# Side-chain swaps in a nanobody against CdiI

The target is CdiI from Pseudomonas: MMAAFSLSWVFGVGAQAKGGRNRFPSWDDVLSCLELIREGKGSVTLELASKTAVGPQSLQVQSEGGKYVVSLGEDDGVDYIVRSYRNLKLQGIPFEVLGDVWDGVLICDDFSILKNIFEEFFLTGDVSKELLN

The starting nanobody, numbered sequentially along its chain, is: QVQLQESGGGLVQPGGSLRLSCAASGRTPSNYDMSWFRQAPGKEREFVATAYRKLGSSFYADSVQGRFTVSRDNAKNTVYLQMNSLKPEDTAVYYCAITPVGMLSGSGAYWGQGTQVTVSS

Folding the sequences together gives this model.
């Protein structure tokens, strides 16, 4: 059973920012948004169109300069939790992404990994816990 | 709702030490870090240190590295900041915060009321 999603995006910051939504996107639609933020500032969100009581609900990336903060929001039956990418090689190095400062342990710096995470979520409705935990 | 109460501030001479405590009570997020920030008169609030819950380590601002130690007592829902070799530049109101995992800025934080630390001869 293929999950149905809503795609939303914001490219740039401040007065120059442009955003939009696309209900029931194709994978090519999602990939196009990811490519537009690959090196720049922006965010891309893929959200289940029909909410479920339990399970992953929303996948978001915040991007600046080839650095990505990737978050999966999930209802685990008790609480709403956030699973995140871990990058131990960058631990202890601060990075600014879209006006917030993060420990590098939360930073994905590999666009191929980012694409794989979004594609897995798009195709299956979840992401492996080895990638987001 | 979560509530944070700082304690342990005061007046100390340069080179002295203080230990701050912050107890969290009420409902906390299921995964979070506990952090210390400070705000000197006329300046922006700035990050000091984080005691990571999930990541198993701590992170310090460059200005306090080697002088301050953050620690956590999970049984008491309490975070501590041991401040050694204090300098006049450390004078500030120190705030305890519950922060999003890995966040070193204050977006989305729950804040305590603050405790004054004054380093003066």
């Amino acid at each position: 059973m293929m999950a149905a999603f809503s795609l939303s995006w914001v490219f740039g910051v401040g007065a120059q920012a442009k955003g939009g939504r696309n209900r029931f996107p194709s994978w090519d639609d999602v990939l196009s948004c990811l490519e537009l933020i690959r090196e720049g500032k922006g965010s891309v969100t893929l959200e289940l169109a029909s909410k479920t009581a339990v399970g992953p609900q929303s996948l978001q990336v915040q991007s600046e300069g080839g650095k990505y903060v990737v978050s999966l929001g999930e209802d685990d039956g008790v609480d709403y939790i956030v699973r995140s990418y871990r990058n131990l090689k960058l631990q202890g190095i601060p990075f600014e992404v879209l006006g917030d400062v993060w420990d590098g342990v939360l930073i994905c710096d590999d666009f191929s990994i980012l694409k794989n995470i979004f594609e897995e979520f798009f195709l299956t409705g979840d992401v492996s816990k080895e990638l987001l935990n | 709702q979560v509530q944070l109460q700082e304690s342990g501030g005061g007046l100390v001479q340069p080179g002295g030490s203080l230990r701050l405590s912050c107890a969290a009570s009420g409902r906390t997020p299921s995964n979070y870090d506990m952090s210390w920030f400070r705000q000197a008169p006329g300046k922006e609030r700035e990050f000091v240190a984080t005691a990571y819950r999930k990541l198993g380590s701590s992170f310090y601002a460059d200005s306090v590295q080697g002088r301050f130690t953050v620690s956590r007592d999970n049984a008491k829902n309490t975070v501590y900041l041991q401040m050694n070799s204090l300098k006049p530049e450390d004078t500030a109101v120190y705030y305890c915060a519950i922060t999003p995992v890995g966040m070193l800025s204050g977006s989305g934080a729950y804040w305590g009321q603050g405790t004054q630390v004054t380093v003066s001869s």

Nothing here has been assayed; all structures and effects on binding are a model's predictions.

## N31G

Against the starting design, N31G in CDR1 likely wins on binding by a wide margin. The asparagine hydrogen-bonds to the backbone of target V82, which glycine only grazes, but neighboring binder S30 now rests against target I81. Removing the side chain may let the loop settle more favorably. This mutant becomes the working design.

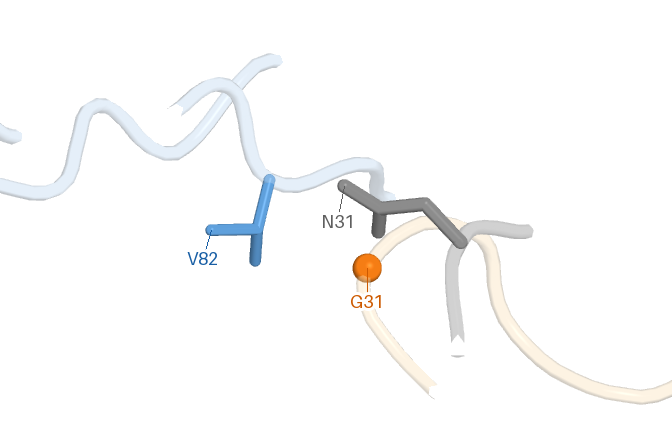
N31G beside target V82, with the old binder overlaid on the new pose (old residue gray, new orange, target blue). The close-ups each come from a single predicted structure, whose polar contacts are dashed; the description keeps to bonds found in a majority of the models.

## Y52T and S105T

Together, Y52T in CDR2 and S105T in CDR3 seem to diminish predicted affinity sharply. Binder Y52 lies against target D103 and hydrogen-bonds to it, while binder S105 bonds to target D100 and the backbone of target V101. The mutant cannot be placed reliably, and neither swap can be blamed alone. Both are dropped.

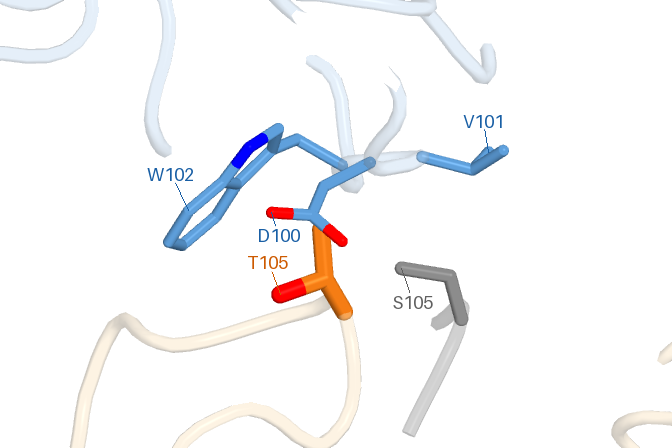
S105T overlaid on the earlier pose, with target D100, V101 and W102.

## L104Y

After L104Y in CDR3, the binder is expected to show a large loss in affinity. The leucine nestles against target V101, W102 and D103, pairing its backbone with that of V101. No dependable pose emerges with tyrosine, whose larger, more polar side chain may not fit there. Leucine stays.

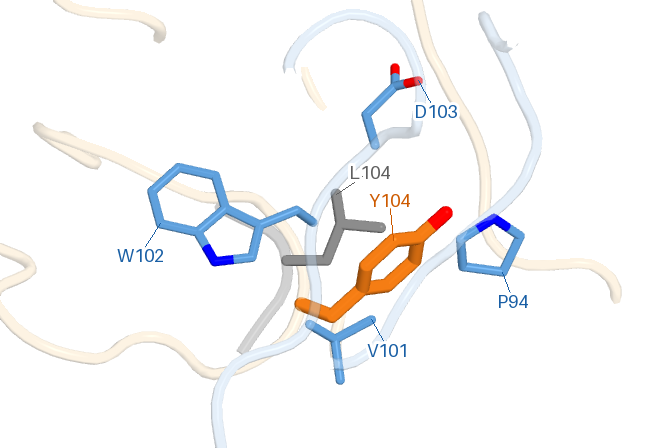
L104Y overlaid on the earlier pose, with target P94, V101, W102 and D103.

## M103K

The M103K mutant's affinity is estimated to be higher than the working design's. Like methionine, this CDR3 lysine lies along target D100 and W102, but it adds a salt bridge to D100. Its hydrocarbon stem apparently preserves packing while its tip complements the acid. In CDR1, S30 gains a backbone hydrogen bond to target V82, and binder Y32 leans on that same valine. The swap is kept.

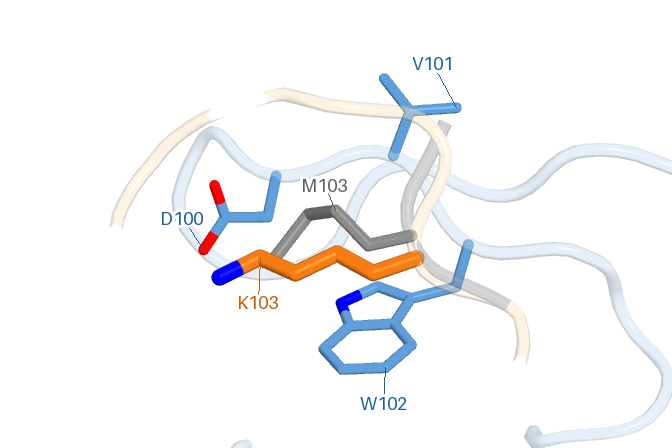
M103K with target D100, V101 and W102.

## S107T

Relative to the working design, S107T in CDR3 is predicted to disfavor complex formation. Serine and threonine both hydrogen-bond to target D100, so the contacts do not explain the cost of the added methyl group. Serine is retained.

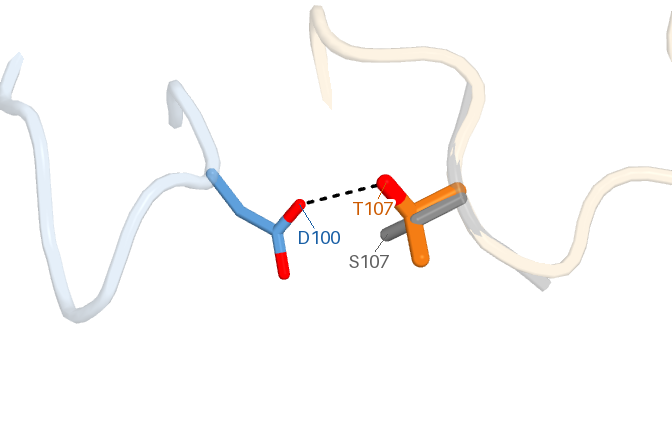
S107T beside target D100.

## F59K and P100G

Against the working design, F59K with P100G likely loses heavily on binding. F59 in CDR2 covers target G92, P94 and D103, while P100 in CDR3 meets target W102. The mutant has no trustworthy pose. Lost packing, a new charge or a looser loop could each contribute, and the pair is discarded.

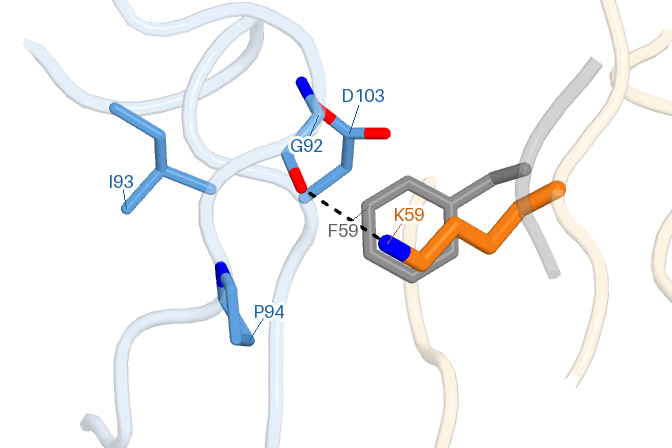
F59K with target G92, I93, P94 and D103.

## F59Q

F59Q seems to diminish modelled affinity greatly. The ring's contacts with target G92, P94 and D103 give way to an uncertain pose, suggesting that a flexible amide is a poor substitute on this patch. Phenylalanine remains.

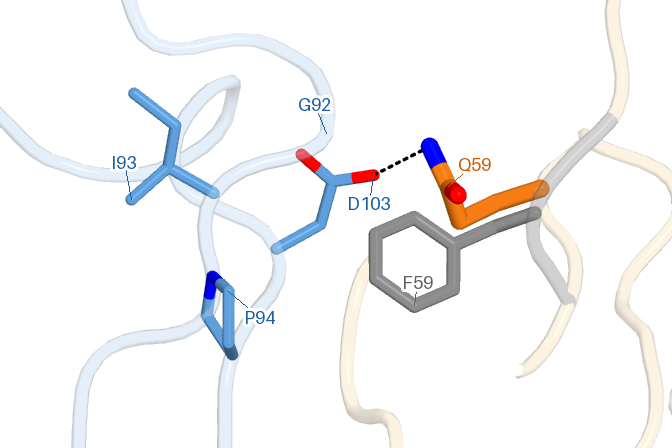
F59Q with target G92, I93, P94 and D103.

## V101T

After V101T in CDR3, the binder is expected to gain affinity over the working design. Both valine and threonine only brush target R86, W102 and L106, so no new contact accounts for the gain. A hydroxyl may simply suit this lightly engaged position better than a methyl. The swap is carried forward.

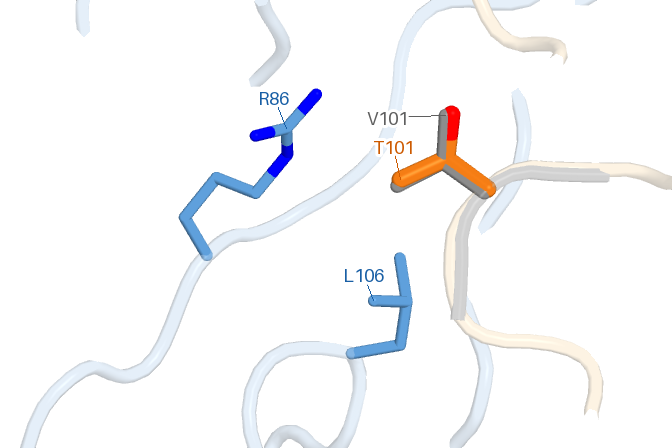
V101T near target R86 and L106.

## P29E

The P29E mutant's affinity is estimated to be lower than the working design's. The CDR1 proline sits against target D79, whereas glutamate loses that contact and merely skims target Y80. Repulsion between the acids or loss of proline's rigidity could be responsible. Proline stays.

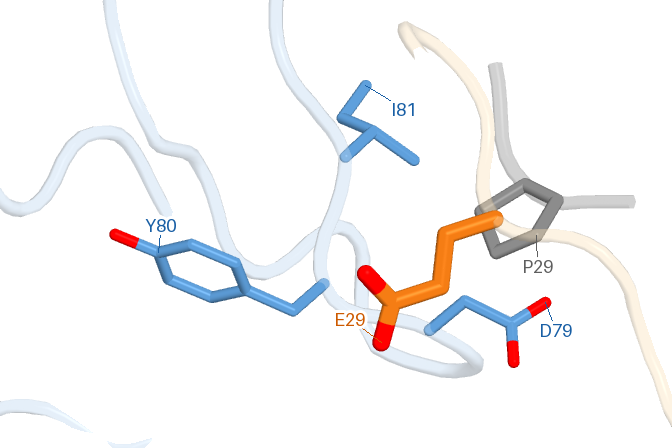
P29E with target D79, Y80 and I81.

## R27Y

R27Y in CDR1 is predicted to disfavor complex formation strongly. Tyrosine touches and hydrogen-bonds to target D79 but cannot reproduce arginine's salt bridge. Binder P29 also leaves D79, and binder S30 and Y32 lose their backbone bond and packing with target V82. The charge pair may help position the loop, and arginine is retained.

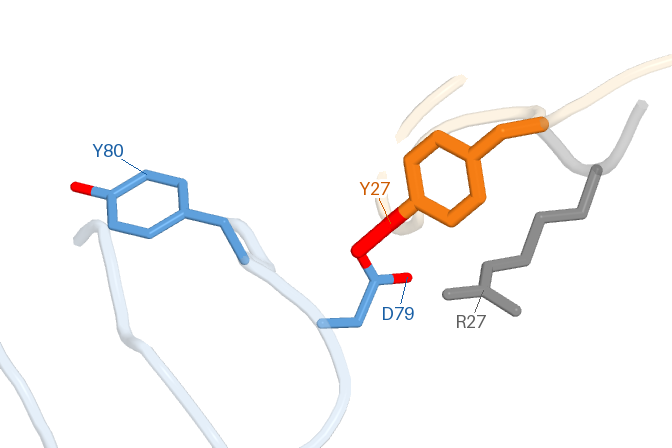
R27Y near target D79 and Y80, with the old binder overlaid on the new pose.

## G102Y

Against the working design, G102Y in CDR3 likely ties on binding. The backbone bond to target D103 survives, and the ring reaches target V105 and L106. Binder K54 gains a bond to the backbone of target N133, and binder S105 engages target V101 more fully. However, binder P29, S30 and Y32 lose contacts with target D79 and V82, perhaps cancelling the benefit. Glycine stays.

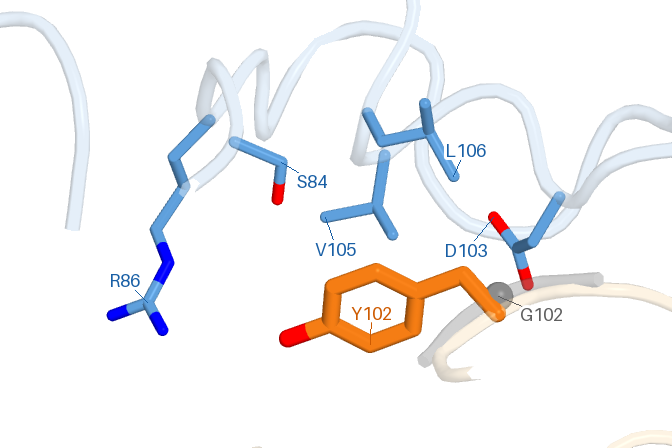
G102Y with target S84, R86, D103, V105 and L106.

## L104G

L104G seems to diminish computed affinity severely. Glycine removes the side chain that lies against target V101, W102 and D103, and no reliable pose remains. Taken with the tyrosine mutant, this suggests a site that needs nonpolar bulk of about leucine's size. The swap is dropped.

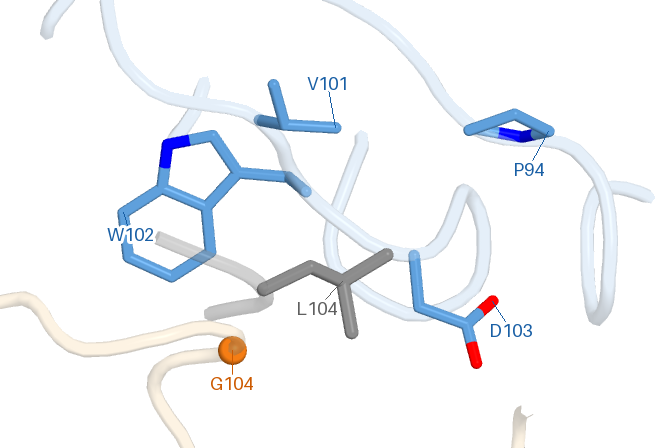
L104G overlaid on the earlier pose, with target P94, V101, W102 and D103.

## F59R and K103V

After F59R and K103V, the binder is expected to show a steep loss in affinity. The pair removes both the ring over target P94 and the salt bridge to target D100. The mutant's placement is uncertain and the two effects cannot be separated. Neither swap is kept.

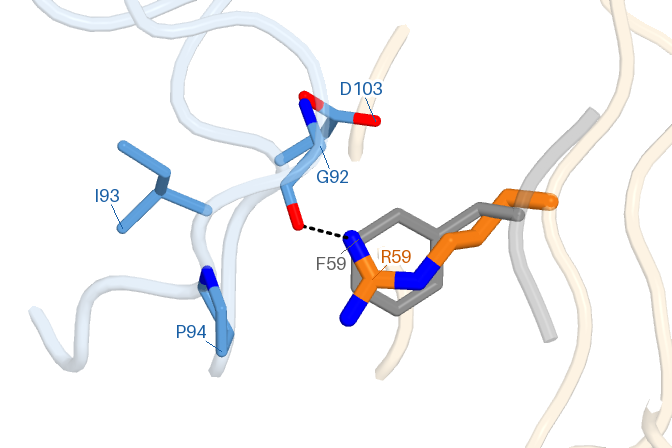
F59R with target G92, I93, P94 and D103.

## R27W and Y32R

With R27W and Y32R in CDR1, affinity is estimated to be far below the working design's. Tryptophan trades the salt bridge to target D79 for packing and a hydrogen bond, while R32 finds no stable partner in place of target V82. Binder P29 loses its packing and S30 its backbone bond. This echoes R27Y, though either swap could contribute, and both are discarded.

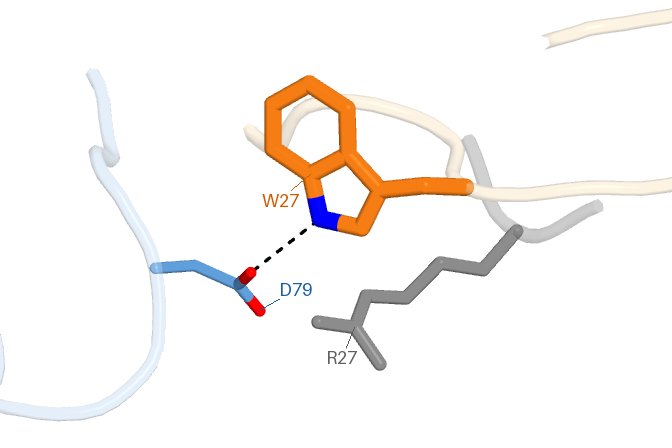
R27W beside target D79, with the old binder overlaid on the new pose.

## S107G

Relative to the working design, S107G is predicted to disfavor complex formation greatly. The hydrogen bond to target D100 disappears, along with contacts made by binder P29, S30 and Y32. A new bond from binder R27 to the backbone of target V78 and packing of binder S105 on target V101 apparently cannot compensate. Given the threonine result, both serine's hydroxyl and its small size seem to matter, and it stays.

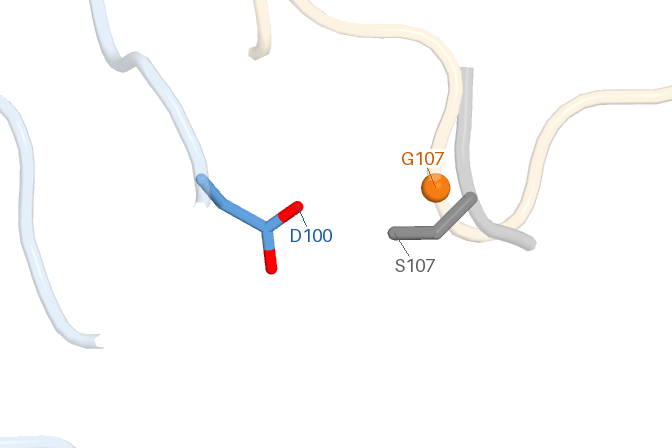
S107G beside target D100.

## L104G and S105M

Against the working design, L104G with S105M likely loses on binding by a wide margin. Gone are the leucine's packing surface and the serine hydroxyl that serves target D100 and V101, and no convincing pose is found. L104G alone is already very costly, so methionine's effect is unknown. The pair is dropped.

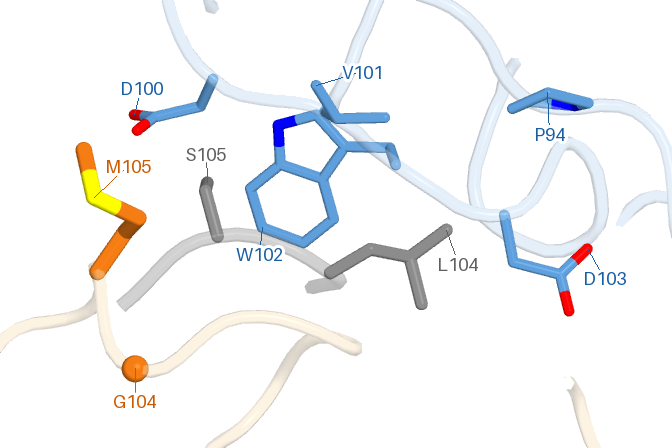
L104G and S105M overlaid on the earlier pose, with target P94 and D100 through D103.

## F59T

F59T seems to leave predicted affinity intact. Threonine gives up target G92 and P94 but still touches D103, and it hydrogen-bonds to target Q91 and D103. Binder Y52 gains packing on target V105, and binder K54 bonds to the backbone of target N133. In CDR1, P29 and Y32 lose their packing, while S30 exchanges one bond to target V82 for another.

A short hydroxyl side chain can apparently compensate for the ring where glutamine cannot. With no clear gain, the working design keeps phenylalanine.

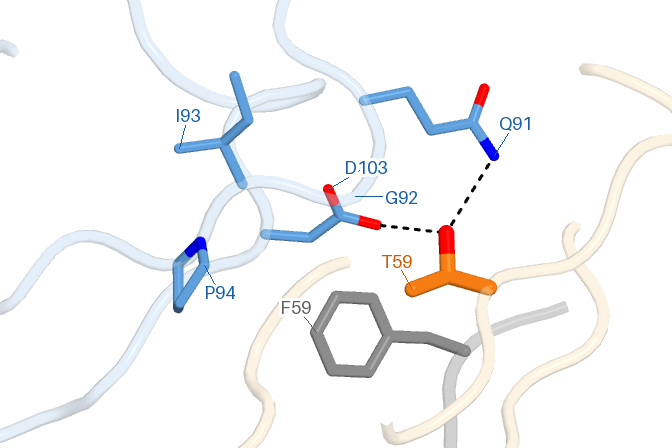
F59T with target Q91, G92, I93, P94 and D103.

## D33E and K54R

After D33E in CDR1 and K54R in CDR2, the binder is expected to gain affinity over the working design. Neither acid at position 33 makes a lasting target contact. The lysine only grazes target N133, and the arginine sits near target R86, a normally unfavorable pairing of like charges. The contacts do not explain the gain, and neither swap can be credited alone. Both are kept.

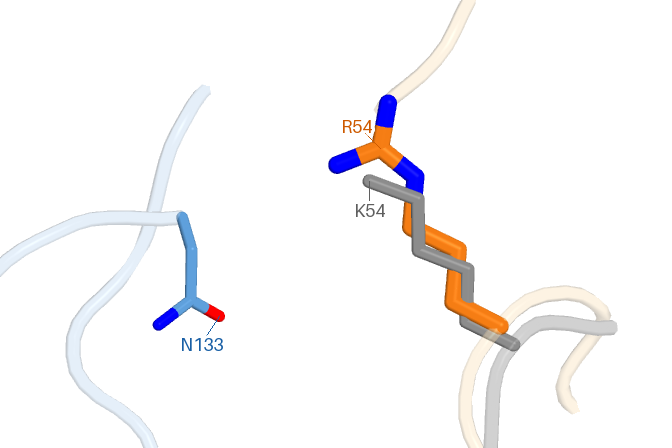
K54R near target N133.

## The final design

The best design carries N31G, D33E, K54R, V101T and M103K. Its interface is modelled with confidence, and it is predicted to bind far better than the starting nanobody.

Its sequence is: QVQLQESGGGLVQPGGSLRLSCAASGRTPSGYEMSWFRQAPGKEREFVATAYRRLGSSFYADSVQGRFTVSRDNAKNTVYLQMNSLKPEDTAVYYCAITPTGKLSGSGAYWGQGTQVTVSS

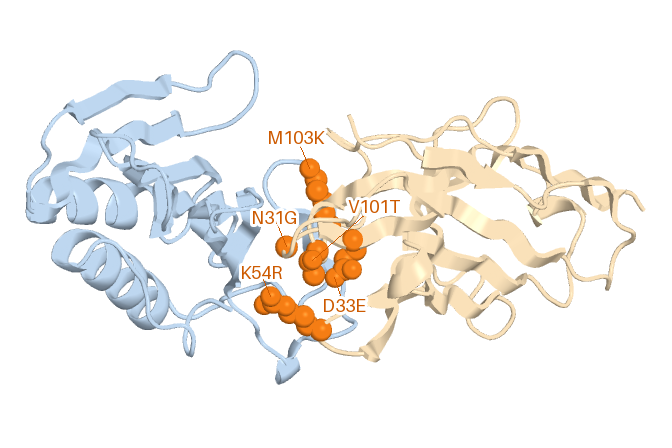
The final complex, with the target pale blue, the binder pale orange and the changed side chains as orange spheres.

## What CdiI wants from a binder

The predictions favor a CDR3 that pairs its backbone, at binder positions 102 and 104, with the target strand spanning D100 to D103. They favor leucine at 104, with lysine at 103 and serines at 105 and 107 gathered around target D100. Glycine or tyrosine at 104 and glycine or threonine at 107 are best avoided. Threonine is preferred to valine at binder position 101, and 102 has room for a ring.

In CDR1, the models favor a positive R27 facing target D79, proline over glutamate at 29, and glycine at 31. Aromatic replacements for R27 fare poorly, and mutants that disturb the contacts of binder P29, S30 and Y32 at best break even.

In CDR2, the favored design holds Y52 against target D103. Binder position 59 accepts phenylalanine's packing or threonine's hydrogen bonds, but not glutamine; lysine and arginine there appear only in losing double mutants. Binder E33 and R54 are favored as a pair, for reasons the modelled contacts leave open.